# Reshaping a small helical binder, one substitution at a time

Our target was gamma-glutamylcyclotransferase from Turicibacter.

Target sequence: MLTHQENELPIFVYGTLMLGERNYIDILHENLEHHEAASVKGELYYYRKEDYPALADGIHTVKGQLFYVKNLDKVLPPLDVIEGYIAPNHPENMYDRKILDVKTASGEIKKAYAYVINPRLIELEPNEFSLMETRCWKTFKG

Starting binder: SEEEAEKRAILQRFGQLPGRRDRRAGAILYMALSRYVDRHDLDLEEVEELIERMEDIIESHGLEELGRYTVAEIQALLDAQ

Here is the predicted structure of the unmutated complex.
């Protein structure tokens, strides 16, 4: 169960969960109150084996969308399924669900949930991950 | 509670099965199973049995096809068993 403050955080999405992308599922859509362009400090990889992006630590600007959702406690669990997040610090997590500082278009910094690749997955299959020079899934796919 | 967390973990891991290519389908199944568990107040043993029933449904319909169903349609399949 999320704390009261954590139950009000937005979700930063940068890949297949974004508007118009293949994993933008109905429970997200039904609970999305509004959204805006946003970015985080990091790095963005392309995982060619399954055709999705991976956010990692880094110094570059990664573009995405900030989703403001109601009923976050109902929205996060199915997203956790999609992203392969089992539990905090679980060794089998594909992605970890973290709280990051996210920069809005106006320059405001907000805390938001984001799914960050477990670096072990890149280490296990380094030839399957390539740097996404655009740091933007939409333009990489486009 | 710990039991509620364990039930959710079982359903979550089921939706994340290794080798599945369509995680969207896994999320739909997770939501349908989670709703079913809540509606029927299932205990841990009954959750394990529900997973077995869902595996039978996957075998007969196919995971990719089930990913096109609504949560309500998946629940109807469970109810019909």
């Amino acid at each position: 169960m999320l704390t009261h403050q954590e139950n009000e955080l937005p979700i930063f999405v940068y890949g297949t969960l974004m508007l118009g992308e293949r994993n933008y599922i109905d429970i997200l859509h039904e609970n999305l109150e509004h959204h805006e362009a946003a970015s985080v400090k990091g790095e963005l990889y392309y995982y060619r084996k399954e055709d999705y992006p991976a956010l990692a630590d880094g110094i570059h600007t990664v573009k995405g969308q900030l989703f403001y959702v109601k009923n976050l406690d109902k929205v996060l669990p199915p997203l956790d399924v999609i992203e392969g997040y089992i539990a905090p610090n679980h060794p089998e997590n594909m992605y970890d669900r973290k709280i990051l500082d996210v920069k809005t278009a106006s320059g405001e910094i907000k805390k938001a949930y984001a799914y960050v690749i477990n670096p072990r997955l890149i280490e296990l299959e380094p030839n399957e991950f390539s740097l996404m020079e655009t740091r933007c899934w939409k333009t990489f796919k486009g | 509670s710990e039991e509620e967390a364990e039930k959710r973990a079982i359903l979550q891991r089921f939706g994340q099965l290794p080798g599945r290519r369509d995680r969207r389908a896994g999320a739909i199944l997770y939501m349908a199973l989670s709703r079913y568990v809540d509606r029927h107040d299932l205990d841990l043993e009954e959750v394990e049995e529900l997973i077995e029933r869902m595996e039978d449904i996957i075998e007969s319909h196919g995971l990719e096809e089930l990913g096109r169903y609504t949560v309500a349609e998946i629940q109807a399949l469970l109810d019909a068993q």

Every structure and every change in binding here came from a structure prediction model; nothing was measured in the lab.

## D38E and E55R

The first candidate carried two substitutions, D38E in the binder's helix 2 and E55R in its helix 3. It was predicted to bind better than the start. D38 had made no steady contact; E38, with the same charge on a longer side chain, just reached the target's K74. R55, like E55, touched nothing. Elsewhere, the binder's R8 came to rest on the target's P77, while Q12 bonded to the backbone of P77 and packed against V81. The direct contacts explain little of the gain, and the pair was not separated. Both substitutions joined the baseline.

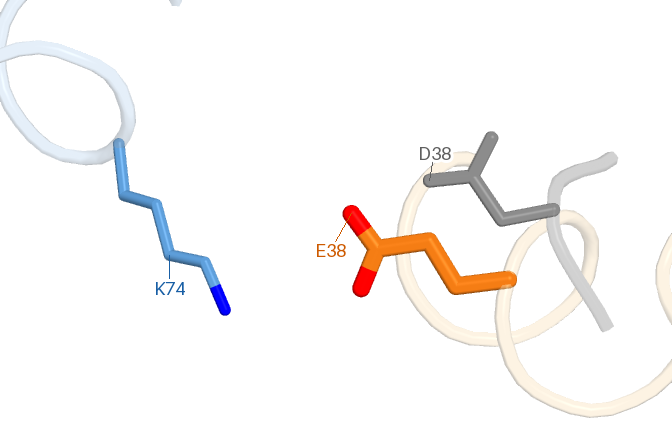
Close-up of D38E, with the old side chain gray, the new one orange and the target's K74 blue. Each close-up shows one of several predicted models, with close polar atoms joined by dashes; the text follows the consensus of the predictions, so the two can differ.

## Q16H and G19A

Next came Q16H and G19A, both in the loop between the binder's first two helices. Computed binding went down sharply. Q16 had bonded to the backbones of the target's D80 and Y85 and packed on V81 and G84. H16 kept the Y85 bond and added I86, but lost the one to D80. A19 grazed V81, where G19 had touched nothing. The binder's R8, Q12 and R13 lost packing on P77, V81 and I86. Alanine is bulkier than glycine and may have crowded the loop, though H16 could share the blame. The baseline stood.

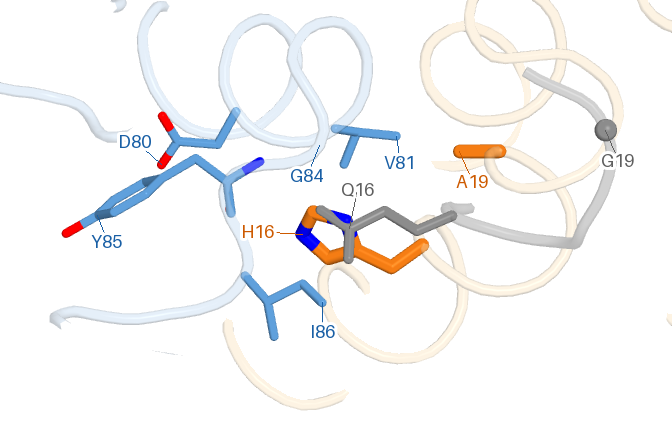
Close-up of Q16H and G19A beside the target's D80, V81, G84, Y85 and I86.

## G19A and L78I

This candidate paired G19A with L78I, in the binder's helix 5. Predicted affinity was far lower than the baseline's. A19 again skimmed the target's V81, and position 78 made no contact before or after. Q12 lost both its bond to the backbone of P77 and its packing on V81, despite a new salt bridge from the binder's R20 to the target's E92. The extra bulk at position 19 may again have disturbed the loop, but L78I was not tested alone. Neither substitution was kept.

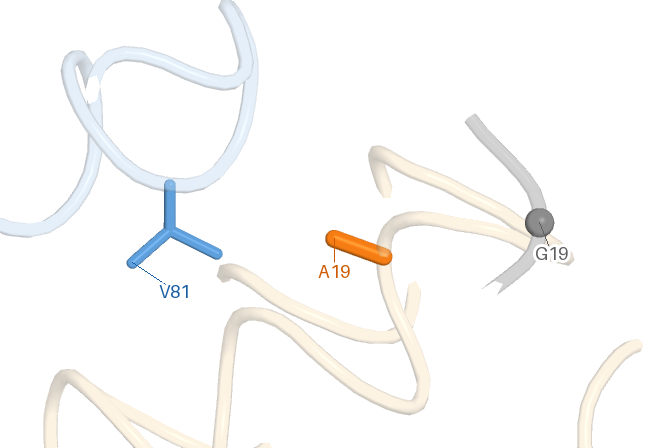
Close-up of G19A, with the old binder laid onto the new pose and the target's V81 drawn.

## R8F and M31L

Here R8F, in helix 1, was combined with M31L, in helix 2. Computed binding was essentially unchanged. F8 gave up R8's contact with the target's P77, while L31 sat against I27 and P78 just as M31 had. Leucine and methionine are both nonpolar and similar in size, which probably explains the preserved contacts. With no gain, the baseline kept R8 and M31.

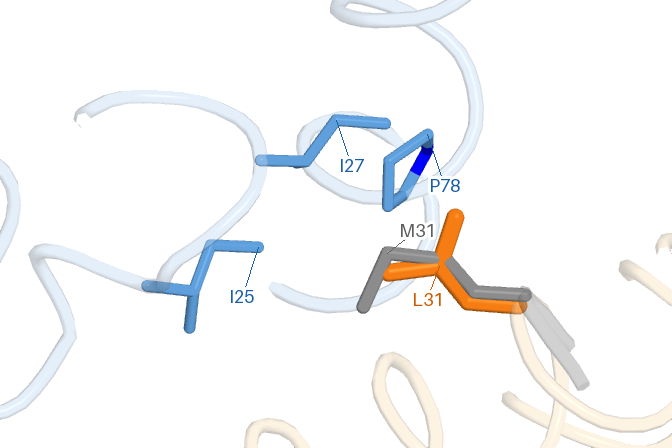
Close-up of M31L with the target's I25, I27 and P78.

## R8N and D22N

The next candidate joined R8N, in helix 1, with D22N, near the start of helix 2. It was predicted to bind better than the baseline. N8 no longer touched the target's P77, and position 22 made no contact in either form. Nearby, however, the backbones of the binder's R20 and R21 now hydrogen-bonded to the target's E50. Removing D22's negative charge may have eased the approach to acidic E50, but the two substitutions were never separated. Both became part of the baseline.

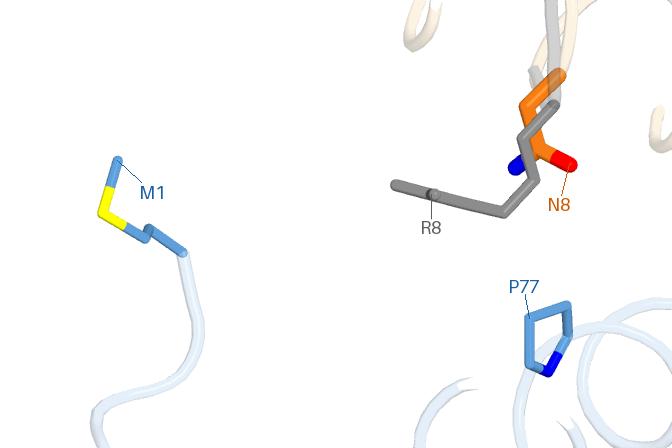
Close-up of R8N with the target's M1 and P77.

## Q16S and R23V

This candidate changed Q16 to serine in the loop and R23 to valine in helix 2. Predicted binding fell by a large margin. Q16 had packed on the target's V81 and G84 and bonded to the backbone of Y85; S16 only brushed V81. V23 still packed on I82, as R23 had. The binder's R20 also lost its backbone bond to E50 and its salt bridge to E83. Serine is probably too short to replace glutamine here, though R23V may have contributed. The baseline was unchanged.

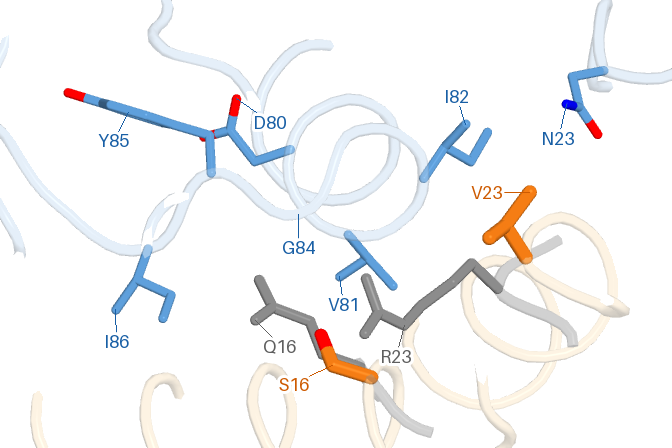
Close-up of R23V and Q16S with the target's N23, D80, V81, I82, G84, Y85 and I86.

## Q16H and L17G

Two neighboring loop residues changed together, Q16H and L17G. The candidate was predicted to bind far worse. H16 kept all of Q16's contacts and added the target's I86. L17 had touched nothing, and neither did G17. Yet the binder's R13 lost both its packing on I86 and its salt bridge to E92. Glycine is more flexible than leucine and may have loosened the loop, but the contacts do not settle it. We went back to the baseline.

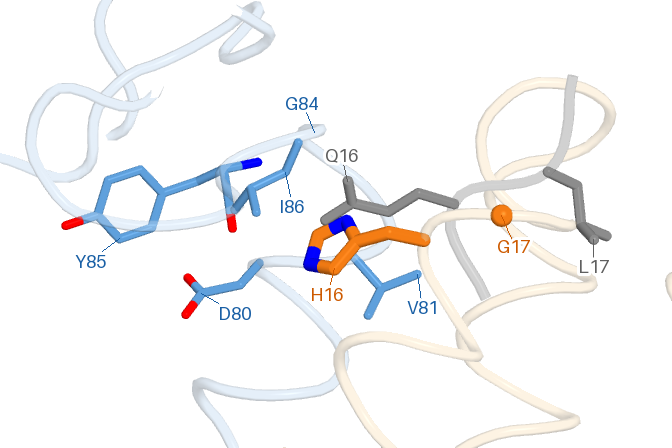
Close-up of Q16H and L17G with the target's D80, V81, G84, Y85 and I86.

## R21E and A27F

In helix 2, this candidate combined R21E with A27F. Computed binding dropped heavily. R21's backbone bond to the target's E50 disappeared, and E21 made no steady contact. F27 stayed on P78 and I82 but lost V81, which A27 had also touched. Phenylalanine may be too large for that close-packed spot, and a second acid near E50 may be unwelcome; the pair cannot tell us which mattered more. The baseline held.

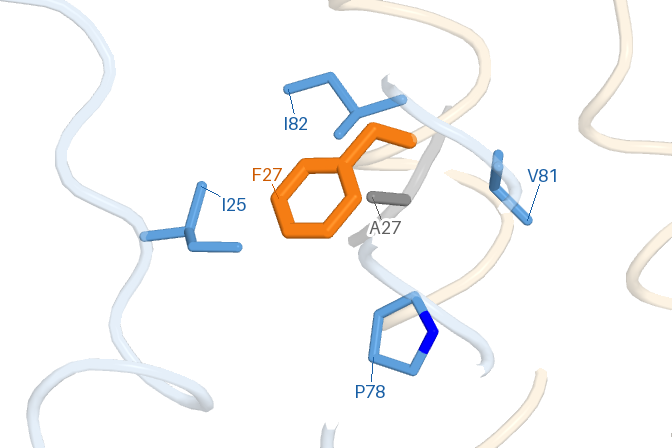
Close-up of A27F with the target's I25, P78, V81 and I82.

## Q16L and M31Y

Q16L in the loop was tried with M31Y in helix 2. Predicted affinity was much lower. The model could not place this binder with confidence, so there are no new contacts to interpret. At stake were Q16's bond to the backbone of the target's Y85 and M31's packing on I27 and P78. Leucine's side chain cannot form that hydrogen bond, which may be part of the reason. The baseline remained in place.

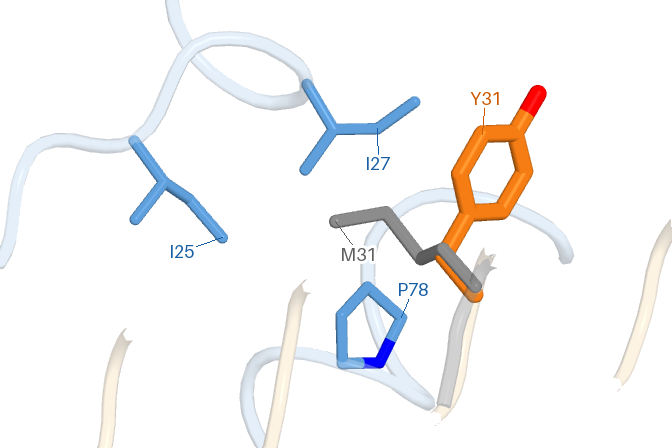
Close-up of M31Y, with the variant laid onto the earlier design's pose and the target's I25, I27 and P78 drawn.

## G26F and Y30S

Both substitutions here, G26F and Y30S, fell in helix 2. The candidate was predicted to bind far worse, again without a reliable placement. In the baseline, G26 lightly touched the target's V81, and Y30 lay across P77, P78 and V81. Serine lacks the aromatic ring that covered those residues, while phenylalanine adds bulk beside V81; either could have hurt. Neither was carried forward.

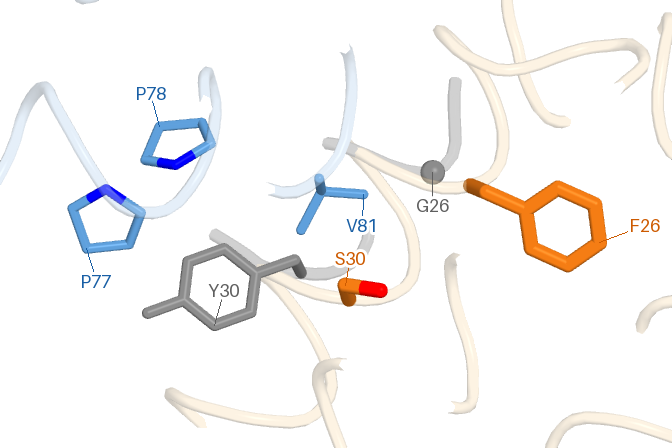
Close-up of Y30S and G26F with the target's P77, P78 and V81.

## R13E and Q16H

R13E, in helix 1, was paired with Q16H. Computed binding went down steeply. R13 had packed on the target's I86 and formed a salt bridge with E92; E13 did neither. H16 retained Q16's contacts and gained I86. Placing a negative charge opposite E92 likely replaced attraction with repulsion, although Q16H was present too. The baseline kept its arginine.

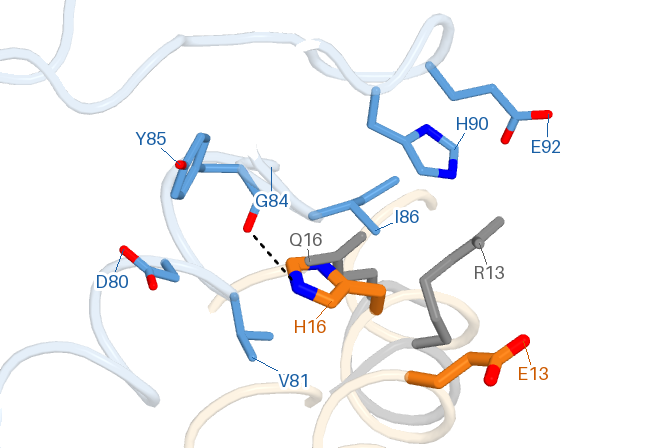
Close-up of Q16H and R13E with the target's D80, V81, G84, Y85, I86, H90 and E92.

## Q12L and Q16H

This time Q12L, in helix 1, accompanied Q16H. The candidate was predicted to bind worse, a plain drop. L12 packed on the target's P77 but lost Q12's bond to that residue's backbone and its contact with V81. H16 held V81 and I86 without the bond to Y85's backbone. Leucine's nonpolar side chain cannot replace glutamine's hydrogen bond, a likely part of the cost. The baseline was retained.

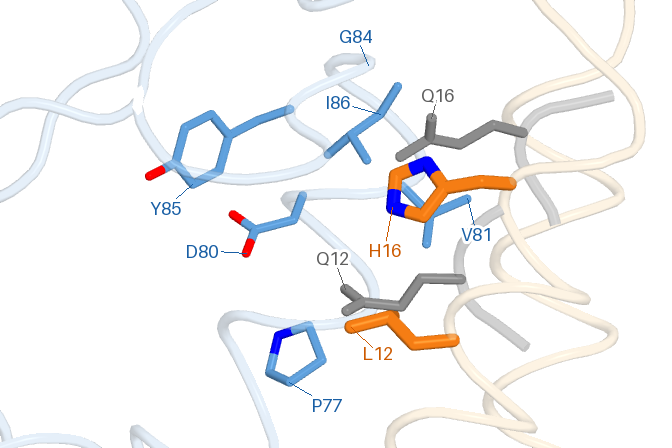
Close-up of Q16H and Q12L with the target's P77, D80, V81, G84, Y85 and I86.

## R13Q and R21K

R13Q in helix 1 met R21K in helix 2. Predicted binding was far weaker. Q13 lost contact with the target's I86 and E92. K21 merely grazed K49 and E50, without R21's backbone bond to E50. Uncharged glutamine cannot form a salt bridge with E92, which probably hurt, but R21K may have added to the loss. Both were dropped.

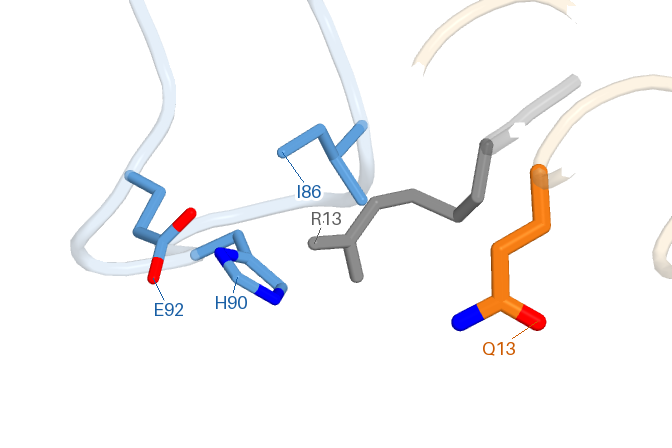
Close-up of R13Q with the target's I86, H90 and E92.

## R13K and R23L

Here R13K was joined by R23L in helix 2. Predicted affinity came out far lower. K13 lost both of R13's contacts, to the target's I86 and E92, despite keeping the positive charge. L23 held on to I82 and added M94. The backbone bonds from the binder's R20 and R21 to E50 also vanished. Charge alone seems insufficient at position 13; lysine's different shape may matter. The baseline did not change.

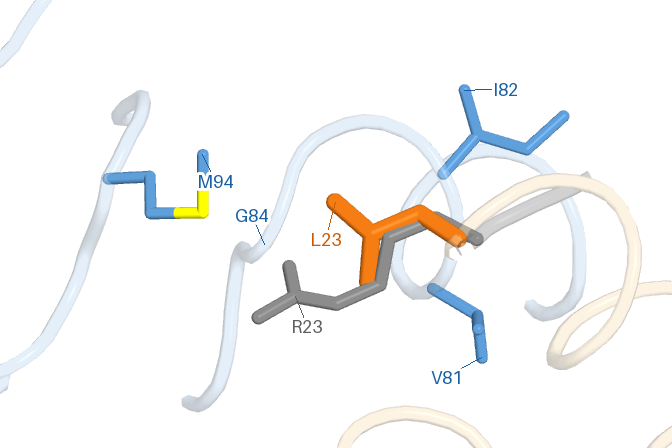
Close-up of R23L with the target's V81, I82, G84 and M94.

## Q12L and I58V

Q12L returned, now with I58V in helix 3. Computed binding was far lower. L12 packed on the target's I86, having given up the bond to P77's backbone and the contact with V81. Position 58 touched nothing in either form. The lost hydrogen bond is again a plausible cause, since leucine's side chain cannot make one. Q12 stayed in the baseline.

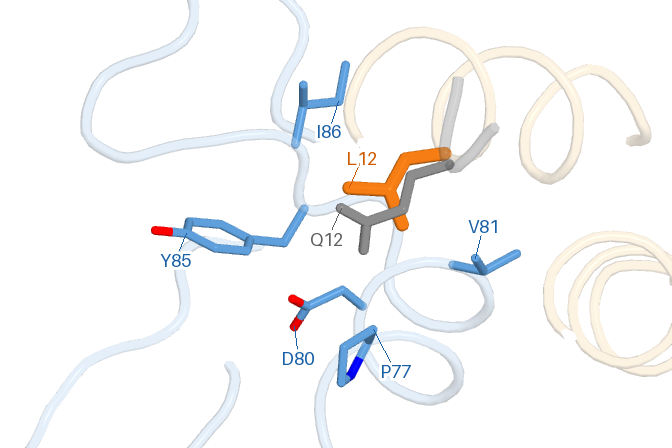
Close-up of Q12L with the target's P77, D80, V81, Y85 and I86.

## Q16D and R23W

Q16D in the loop was combined with R23W in helix 2. The candidate was predicted to bind much worse, and its position on the target was too uncertain to read contacts from. Q16's bond to Y85's backbone and R23's packing on I82 were the interactions at risk. Aspartate brings a negative charge near the target's D80, a possible source of repulsion, while tryptophan adds considerable bulk. The baseline was left alone.

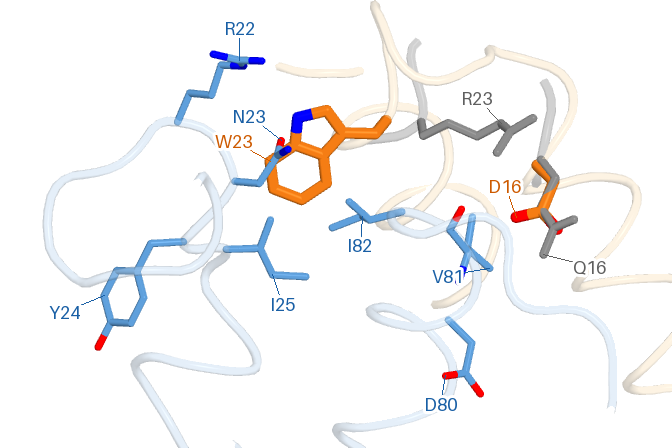
Close-up of R23W and Q16D, with the variant laid onto the earlier design's pose and the target's R22, N23, Y24, I25, D80, V81 and I82 drawn.

## Q16H and R24L

Q16H was also tried with R24L, in helix 2. Predicted binding fell sharply, and the whole binder shifted. H16 kept only the target's I86. R24 had bonded to the backbone of R22 and packed on I25; L24 packed on I82 instead. Leucine cannot supply the lost hydrogen bond, which may have helped release the old pose. Neither substitution was adopted.

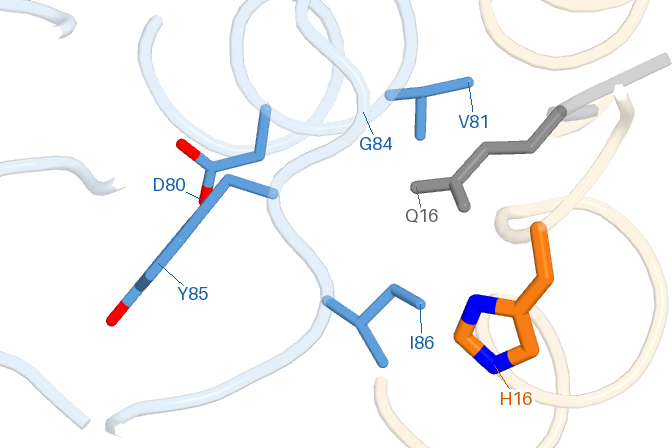
Close-up of Q16H with the target's D80, V81, G84, Y85 and I86.

## The best candidate

The overall best was the baseline carrying D38E, E55R, R8N and D22N, with predicted affinity far higher than the start's.

Final binder: SEEEAEKNAILQRFGQLPGRRNRRAGAILYMALSRYVERHDLDLEEVEELIERMRDIIESHGLEELGRYTVAEIQALLDAQ

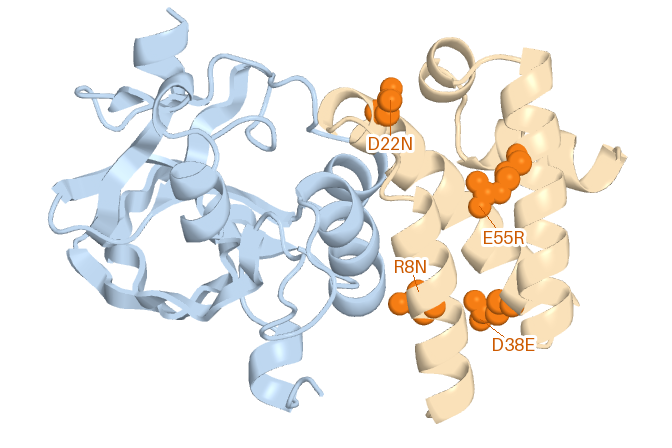
The whole final complex, with the target pale blue, the binder pale orange and the side chains that differ from the start as orange spheres.

## What this target wants from a binder

The predictions favor a polar, charged rim around a snug nonpolar center. In the center, helix 2 meets the target's I27, P77, P78, V81 and I82. Position 27 favors small alanine, position 30 a broad aromatic such as tyrosine, and position 31 a flexible nonpolar side chain: leucine kept methionine's contacts. Larger replacements at 27 and 31 came with losses, though always alongside another substitution.

On the rim, position 13 favors arginine, facing the target's I86 and E92; glutamate, glutamine and lysine all lost those contacts. Position 12 favors glutamine, which bonds to P77's backbone. Position 16 also favors glutamine: histidine, serine, leucine and aspartate all accompanied declines, but never alone, and histidine often kept the contacts. Arginine is the safer choice at 21, 23 and 24, although valine and leucine at 23 still reached I82. R20, never varied, meets E50, Y52, I82, E83 and Y95.

Glycine looks preferable at position 19. Position 8 appears freer, since losing its contact with P77 did not prevent a predicted gain. Above all, the predictions advise against adding acids near the target's E50 or E92, bulk in the tight center, or nonpolar side chains where glutamine or arginine hydrogen-bonds to the target's backbone.